Biochemist: The target is a plasmid stabilization system protein from Pseudonocardiaceae: MGYTLDVDPDARAQIRALPPEGAIALVEAFEVLSLVPERGEPANARNPTGGLYHLPFGDGRGLITYLLLTTQGRVDVLVVTRVSFEQHPVA

The starting nanobody, numbered sequentially rather than by an antibody scheme, is: QVQLVESGGGLVQAGGSLRLSCAASGSISSDIIMGWYRQAPGKQRELVAAIESSGRAMYADSVKGRFTISRDNAKNTVYLQMNSLKPGDTAVYYCNLLDFRGRRARFYWGQGTQVTVSS

Backbone model:
């Protein structure tokens, strides 16, 4: 059985703002969250049962922050962030 | 509920063409991404091409210039035109739909269709 994924309104807006390669990478990331959300990294390693997790996606170009609600069988996707490349505009 | 119906796979010689179709039925929102993924034996599933409701498309580097994804909005159908096929394109091709209308994200996978490219 899988987890239900709820997507916060702010996260929905962030997903819509992703470039196409980022939005497409979410497909596989959402599959991971729906089946094995514990594969993500706890946001606080000192409190790994606190429920807040990160999952890198798109070869590290993006990051999902989510709340794992194990007893409710739900994942709340809270933030979707595009990780910037280090390169800067030449001009 | 959304149902995905795939068609168009088969056996083709290198240099040939195939057109895959994936028709989506059911309650489909304006916030969807549809696409094609493939998995060859012993390899991980990889993206081939995807298209948003807006028509914005993305391709894996390995298929750019050879494959074209397109969408028929009236039929909620996406197509993958595969030209200049190579033996390395041999895989099971899967249709996918991600829908995040409202609060709940929903995603669906097709059953897959085999594409085999012979030398």
């Amino acid at each position: 059985m899988g987890y239900t994924l709820d997507v916060d309104p702010d996260a929905r807006a962030q997903i819509r703002a992703l470039p196409p390669e980022g939005a497409i990478a979410l497909v596989e990331a959402f599959e991971v969250l729906s089946l094995v959300p514990e594969r993500g990294e706890p946001a606080n390693a000192r409190n790994p049962t606190g429920g807040l997790y990160h999952l890198p996606f798109g070869d590290g170009r993006g990051l999902i922050t989510y709340l794992l609600l194990t007893t409710q069988g739900r994942v709340d996707v809270l933030v979707v962030t595009r990780v910037s490349f280090e390169q800067h505009p030449v001009a | 509920q959304v149902q995905l119906v795939e068609s168009g796979g088969g056996l083709v010689q290198a240099g040939g063409s195939l057109r895959l179709s994936c028709a989506a039925s059911g309650s489909i929102s304006s916030d969807i991404i549809m696409g094609w993924y493939r998995q060859a034996p012993g390899k991980q599933r990889e993206l081939v091409a995807a298209i948003e409701s807006s028509g914005r498309a993305m391709y894996a580097d390995s298929v750019k210039g050879r494959f074209t994804i397109s969408r028929d909005n009236a039929k909620n159908t996406v197509y993958l035109q595969m030209n200049s096929l190579k033996p390395g394109d041999t895989a099971v091709y899967y249709c996918n739909l991600l829908d995040f209308r409202g609060r709940r994200a929903r995603f669906y996978w097709g059953q897959g269709t085999q594409v085999t490219v012979s030398s």

How does it sit?

Structural biologist: All structures and outcomes here are computed, not measured. CDR3 pairs its backbone with target strand residues L5 and V7, and lays L98 and F100 against the target's helices. CDR1 and CDR2 meet target R16 and the stretch from P20 to I24, while framework Y37 and R45 reach target V27 and E31.

Biochemist: What happens in trial 1, with binder replacements D31→Q, R104→V and A105→K?

Structural biologist: Predicted affinity is lower. In the baseline, our best design so far, D31 and R104 form salt bridges with target R16 and D6, and A105 lies against target F30. Removing those charges or crowding F30 could hurt, but the variant cannot be placed reliably.

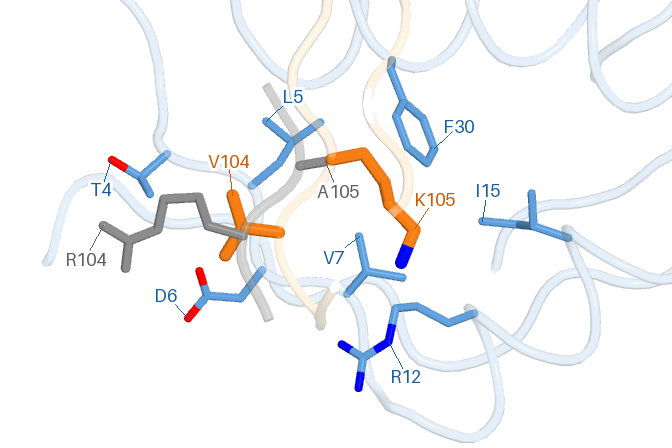
A105→K and R104→V overlaid on the baseline pose near target D6 and F30, with old side chains gray, new ones orange and target residues blue. Only one of the repeated predictions is pictured each time, with dashes for its possible hydrogen bonds; only those that persist from model to model count as bonds in the text.

Biochemist: Trial 2 combines N96→Y, L98→D and R103→Y in CDR3. The result?

Structural biologist: The modelled interaction gets weaker. Originally, N96 grazes target V27, L98 rests on target V27 and F30, and R103 pairs with target V7's backbone. Aspartate probably suits that hydrophobic patch poorly, though the pose is uncertain and no replacement is isolated.

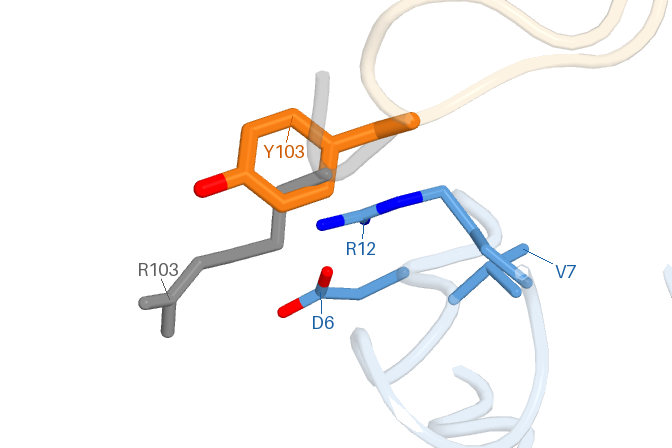
R103→Y beside target D6, V7 and R12.

Biochemist: And trial 3, M58→N in CDR2?

Structural biologist: Predicted affinity is about the same, so the baseline stays. Methionine leans on target E21 and I24; without a dependable pose, I cannot say whether asparagine does likewise.

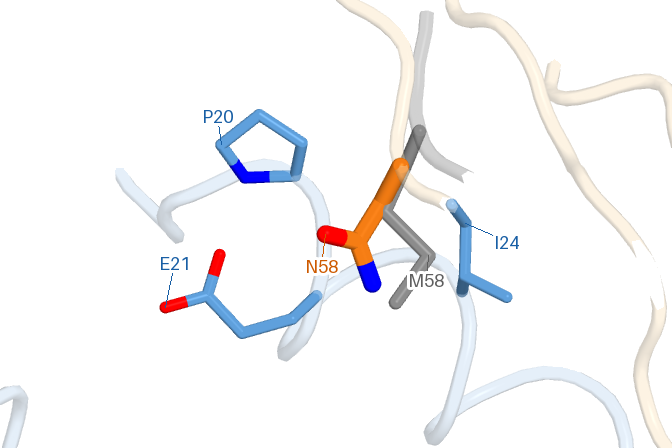
M58→N near target P20, E21 and I24.

Biochemist: What about D31→I, F100→D and F107→Y in trial 4?

Structural biologist: They lower predicted affinity. Isoleucine cannot keep D31's salt bridge to target R16, and aspartate puts a charge where F100 meets hydrophobic target I15. Tyrosine at least preserves the ring that F107 sets against target E31. The new contacts are unresolved.

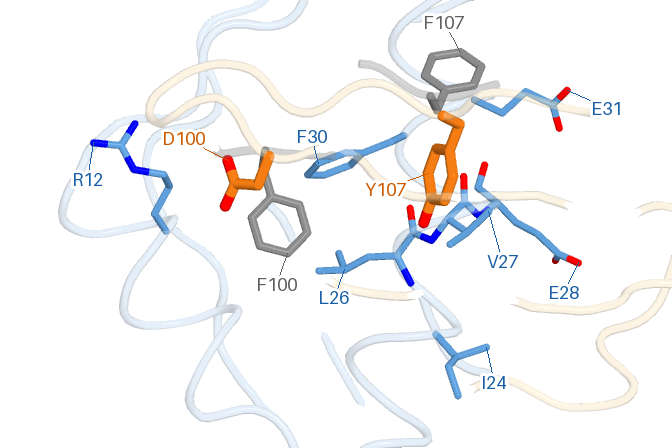
F107→Y and F100→D overlaid on the baseline pose near target R12, F30 and E31.

Biochemist: Trial 5 is D99→Q in CDR3. How does it fare?

Structural biologist: Predicted affinity is higher, and this becomes the baseline. Neither residue contacts the target consistently, so the effect seems indirect, perhaps through loop shape. Neighbouring F100 gains contact with target R12 and F30, and binder D31 gains a salt bridge to R12, while binder G102 loses its hydrogen bond there.

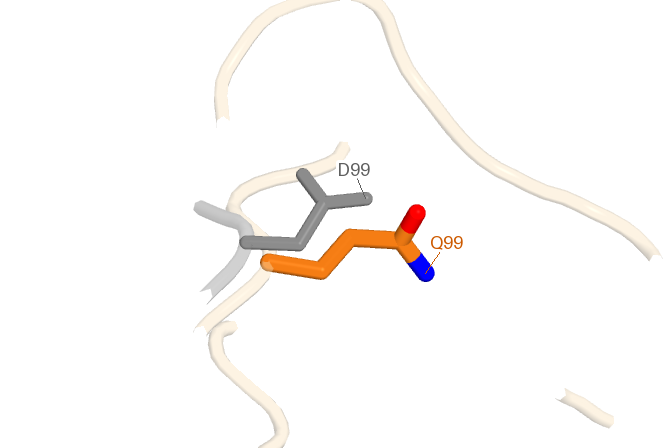
D99→Q, with no target residue close enough to draw.

Biochemist: With Q99 kept, what do M58→W, R103→K and A105→F do in trial 6?

Structural biologist: The modelled interaction gets much weaker, with no trustworthy pose. In the baseline, M58 meets target E21 and I24, R103 forms salt bridges with target D6 and D8, and A105 nestles against target L5 and F30. Lysine keeps the charge, so I suspect the bulky rings, particularly at 105, where the backbones pair.

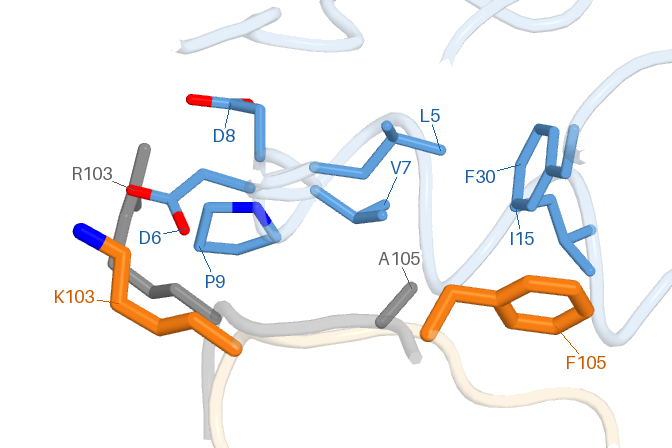
R103→K and A105→F near target L5, D6, D8 and F30.

Biochemist: And F100→N alone, in trial 7?

Structural biologist: Predicted affinity is far lower. Phenylalanine fits among target R12, I15 and F30. Asparagine's placement is unclear, but a small polar amide probably cannot replace that broad nonpolar surface.

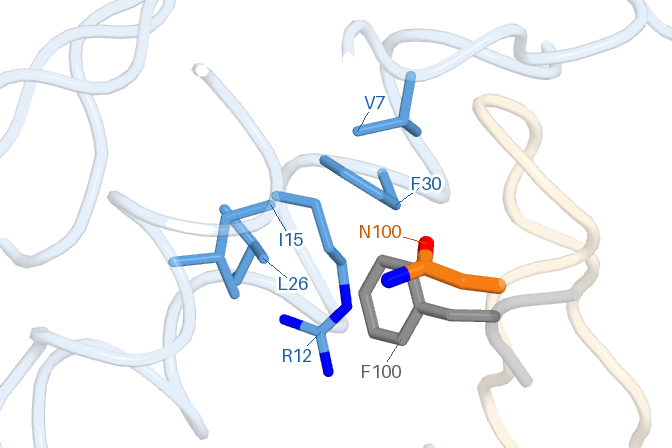
F100→N overlaid on the baseline pose near target R12, I15 and F30.

Biochemist: Trial 8 brings I32→N in CDR1, with E52→F and M58→D in CDR2. What follows?

Structural biologist: The modelled interaction gets much stronger, and all three enter the baseline. F52 rests on target A23, which glutamate only brushed. D58 keeps methionine's contacts, adds target P20 and A23, and hydrogen-bonds to target I24's backbone. Aspartate plausibly suits this helix start, where backbone NH groups lack partners. Position 32 has no lasting contact either way. Elsewhere, binder Y37 gains a hydrogen bond to target E31, and binder L47 reaches target V27. No single replacement can take the credit.

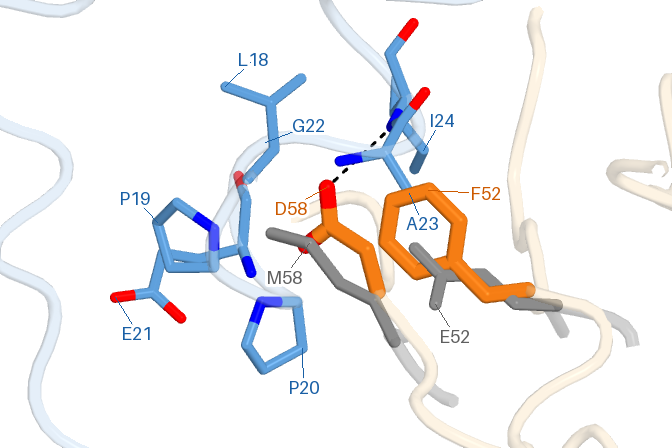
M58→D and E52→F near target P20, E21, A23 and I24.

Biochemist: From there, how does trial 9 go, with D31→G, I33→R and Y59→F?

Structural biologist: It leaves predicted affinity much lower. Glycine cannot make D31's salt bridges to target R12 and R16, and arginine brings charge where I33 meets target V27. Both seem likelier causes than changing Y59, which only skims target I24, but the new arrangement is uncertain.

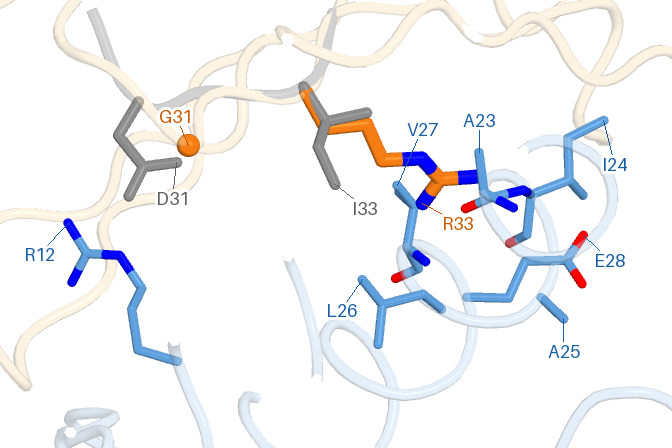
I33→R and D31→G overlaid on the baseline pose near target R12 and V27.

Biochemist: What of trial 10: F52→I, N96→R and R103→N?

Structural biologist: The modelled interaction is far weaker. I52 scarcely reaches target A23, and N103 keeps the backbone bond to target V7 but loses the salt bridge to target D8. R96 gains a salt bridge to target E31, yet binder Y37 and R45 lose their bonds to it, suggesting that the newcomer displaces existing partners.

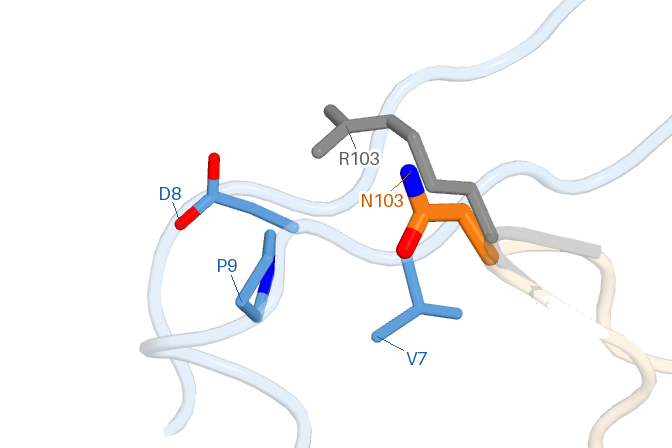
R103→N beside target V7, D8 and P9.

Biochemist: Trial 11 is F100→Y. What does the hydroxyl do?

Structural biologist: It lowers predicted affinity sharply. Phenylalanine in this baseline touches target V7, R12, I15 and F30; tyrosine keeps only R12 and I15. Binder R103 also loses its bonds to target V7 and D8, and binder R104 its salt bridge to target D6. The hydroxyl may fit poorly enough to shift the loop.

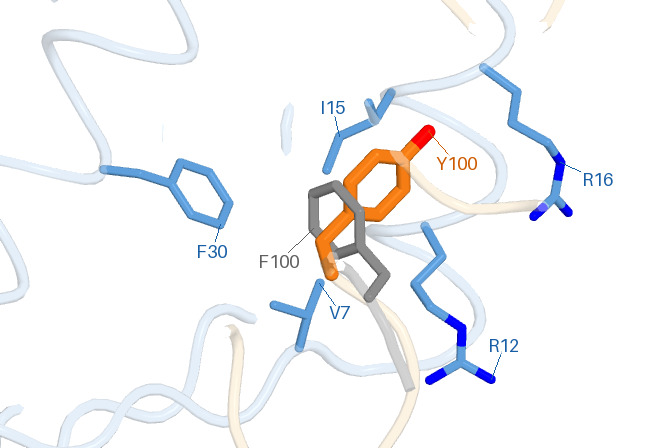
F100→Y among target V7, R12, I15 and F30.

Biochemist: And I33→L in CDR1, trial 12?

Structural biologist: The modelled interaction gets much weaker. Isoleucine presses against target V27, whereas leucine merely brushes target A23. Binder L47 also loses V27, and binder Y37 its hydrogen bond to target E31. Branching apparently matters here, beyond size and hydrophobicity.

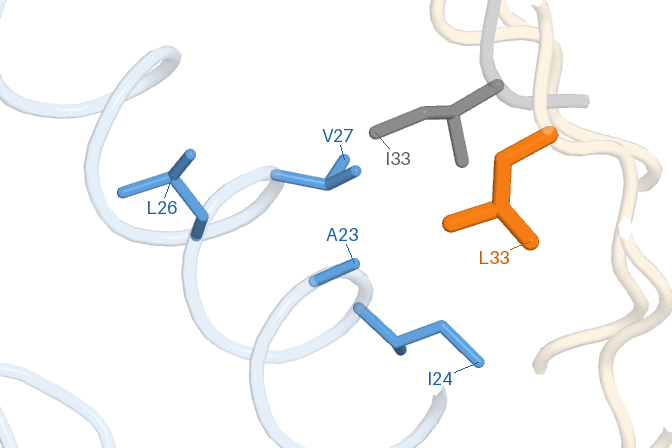
I33→L near target A23 and V27.

Biochemist: How about G102→A in CDR3, for trial 13?

Structural biologist: Predicted affinity is essentially unchanged, and glycine stays. Both residues hydrogen-bond to target R12 through their backbone, which may explain why an added methyl matters little.

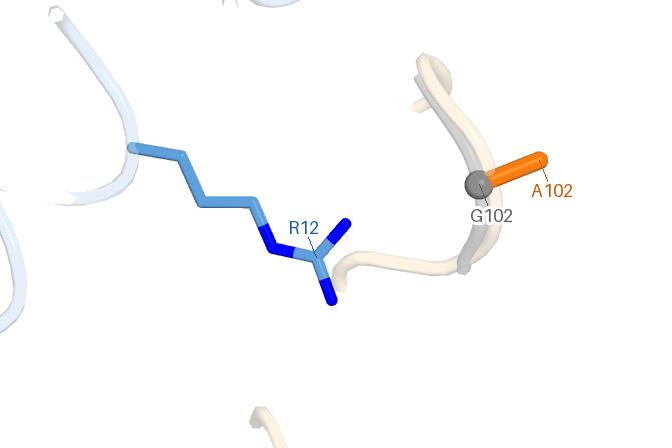
G102→A beside target R12.

Biochemist: What does F100→E give in trial 14?

Structural biologist: A far weaker modelled interaction, and no reliable pose. The ring's site among target V7, I15 and F30 is hydrophobic, and burying a carboxylate there probably costs more than nearby target R12 could repay.

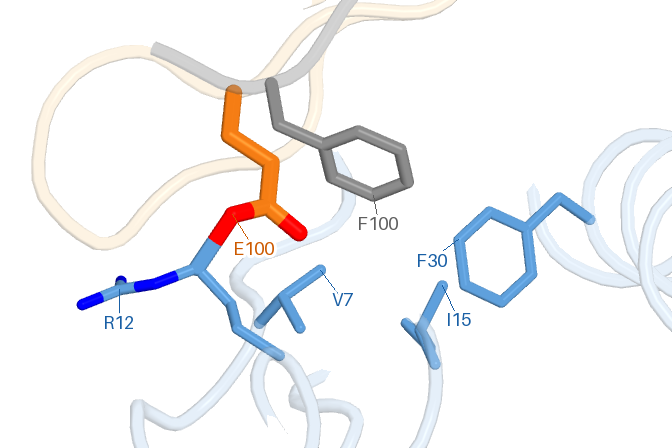
F100→E near target V7, R12, I15 and F30.

Biochemist: Trial 15 combines R56→H, N96→G and L98→Y. The outcome?

Structural biologist: Predicted affinity is much lower. H56 still meets target P20 and Y98 still meets target F30, while G96 gives up a marginal touch on target V27. Elsewhere, binder R45, A105 and F107 lose contacts with target E31, F30 and V27, respectively. The larger tyrosine or flexible glycine may unsettle its neighbours.

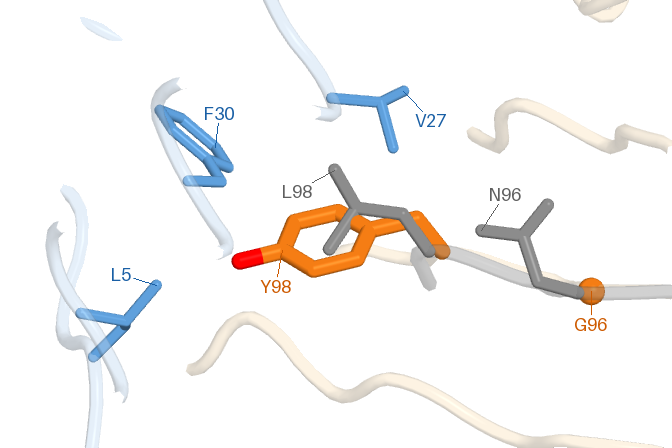
L98→Y and N96→G near target L5, V27 and F30.

Biochemist: And trial 16, with I28→V in CDR1, plus S54→D and A57→P in CDR2?

Structural biologist: The modelled interaction gets stronger, and all three are kept. Positions 28 and 54 make no persistent target contact before or after, and 57 just grazes target P20 either way. The contacts do not explain the gain.

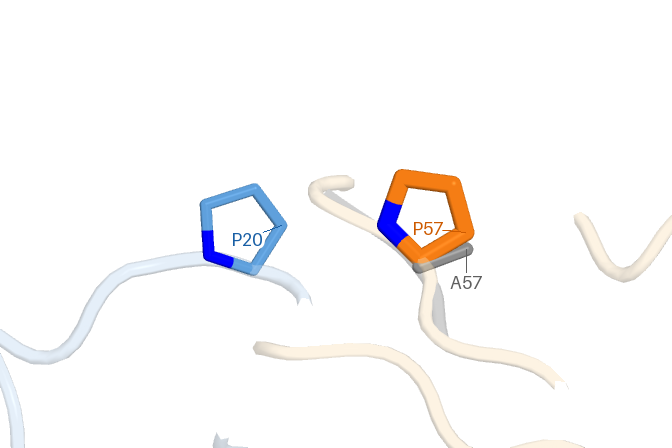
A57→P beside target P20.

Biochemist: Which design is best overall?

Structural biologist: The one carrying I28→V, I32→N, E52→F, S54→D, A57→P, M58→D and D99→Q: QVQLVESGGGLVQAGGSLRLSCAASGSVSSDNIMGWYRQAPGKQRELVAAIFSDGRPDYADSVKGRFTISRDNAKNTVYLQMNSLKPGDTAVYYCNLLQFRGRRARFYWGQGTQVTVSS

Its predicted affinity is far higher than the starting design's, and its interface is modelled with confidence.

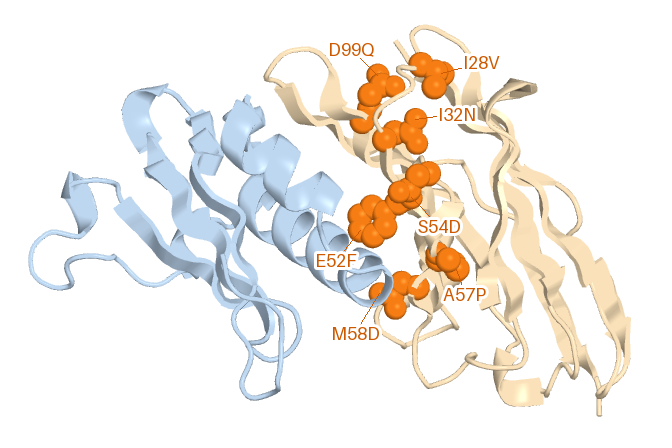
The final complex, with target pale blue, binder pale orange and side chains that differ from the start as orange spheres.

Biochemist: So what does this target want from a binder?

Structural biologist: The predictions favor a closely fitted hydrophobic centre: binder F100 against target V7, I15 and F30, binder I33 on target V27, and binder L98 between V27 and F30. Along the target strand, they favor backbone pairing through R103 and a small A105. At the helix start around target A23 and I24, they favor aromatic F52 and hydrogen-bond-accepting D58, introduced together with N32.

Around that centre, the preferred models match charges: binder D31 with target R12 and R16, and binder R45, R103 and R104 with target E31, D8 and D6, respectively. Positions without steady contacts count too, as Q99 shows.

They disfavor polar or charged replacements at binder position 100, even tyrosine, and leucine at 33. Less certainly, because those replacements come in groups, they argue against bulk at 105, aspartate or tyrosine at 98, and removing the surrounding salt bridges.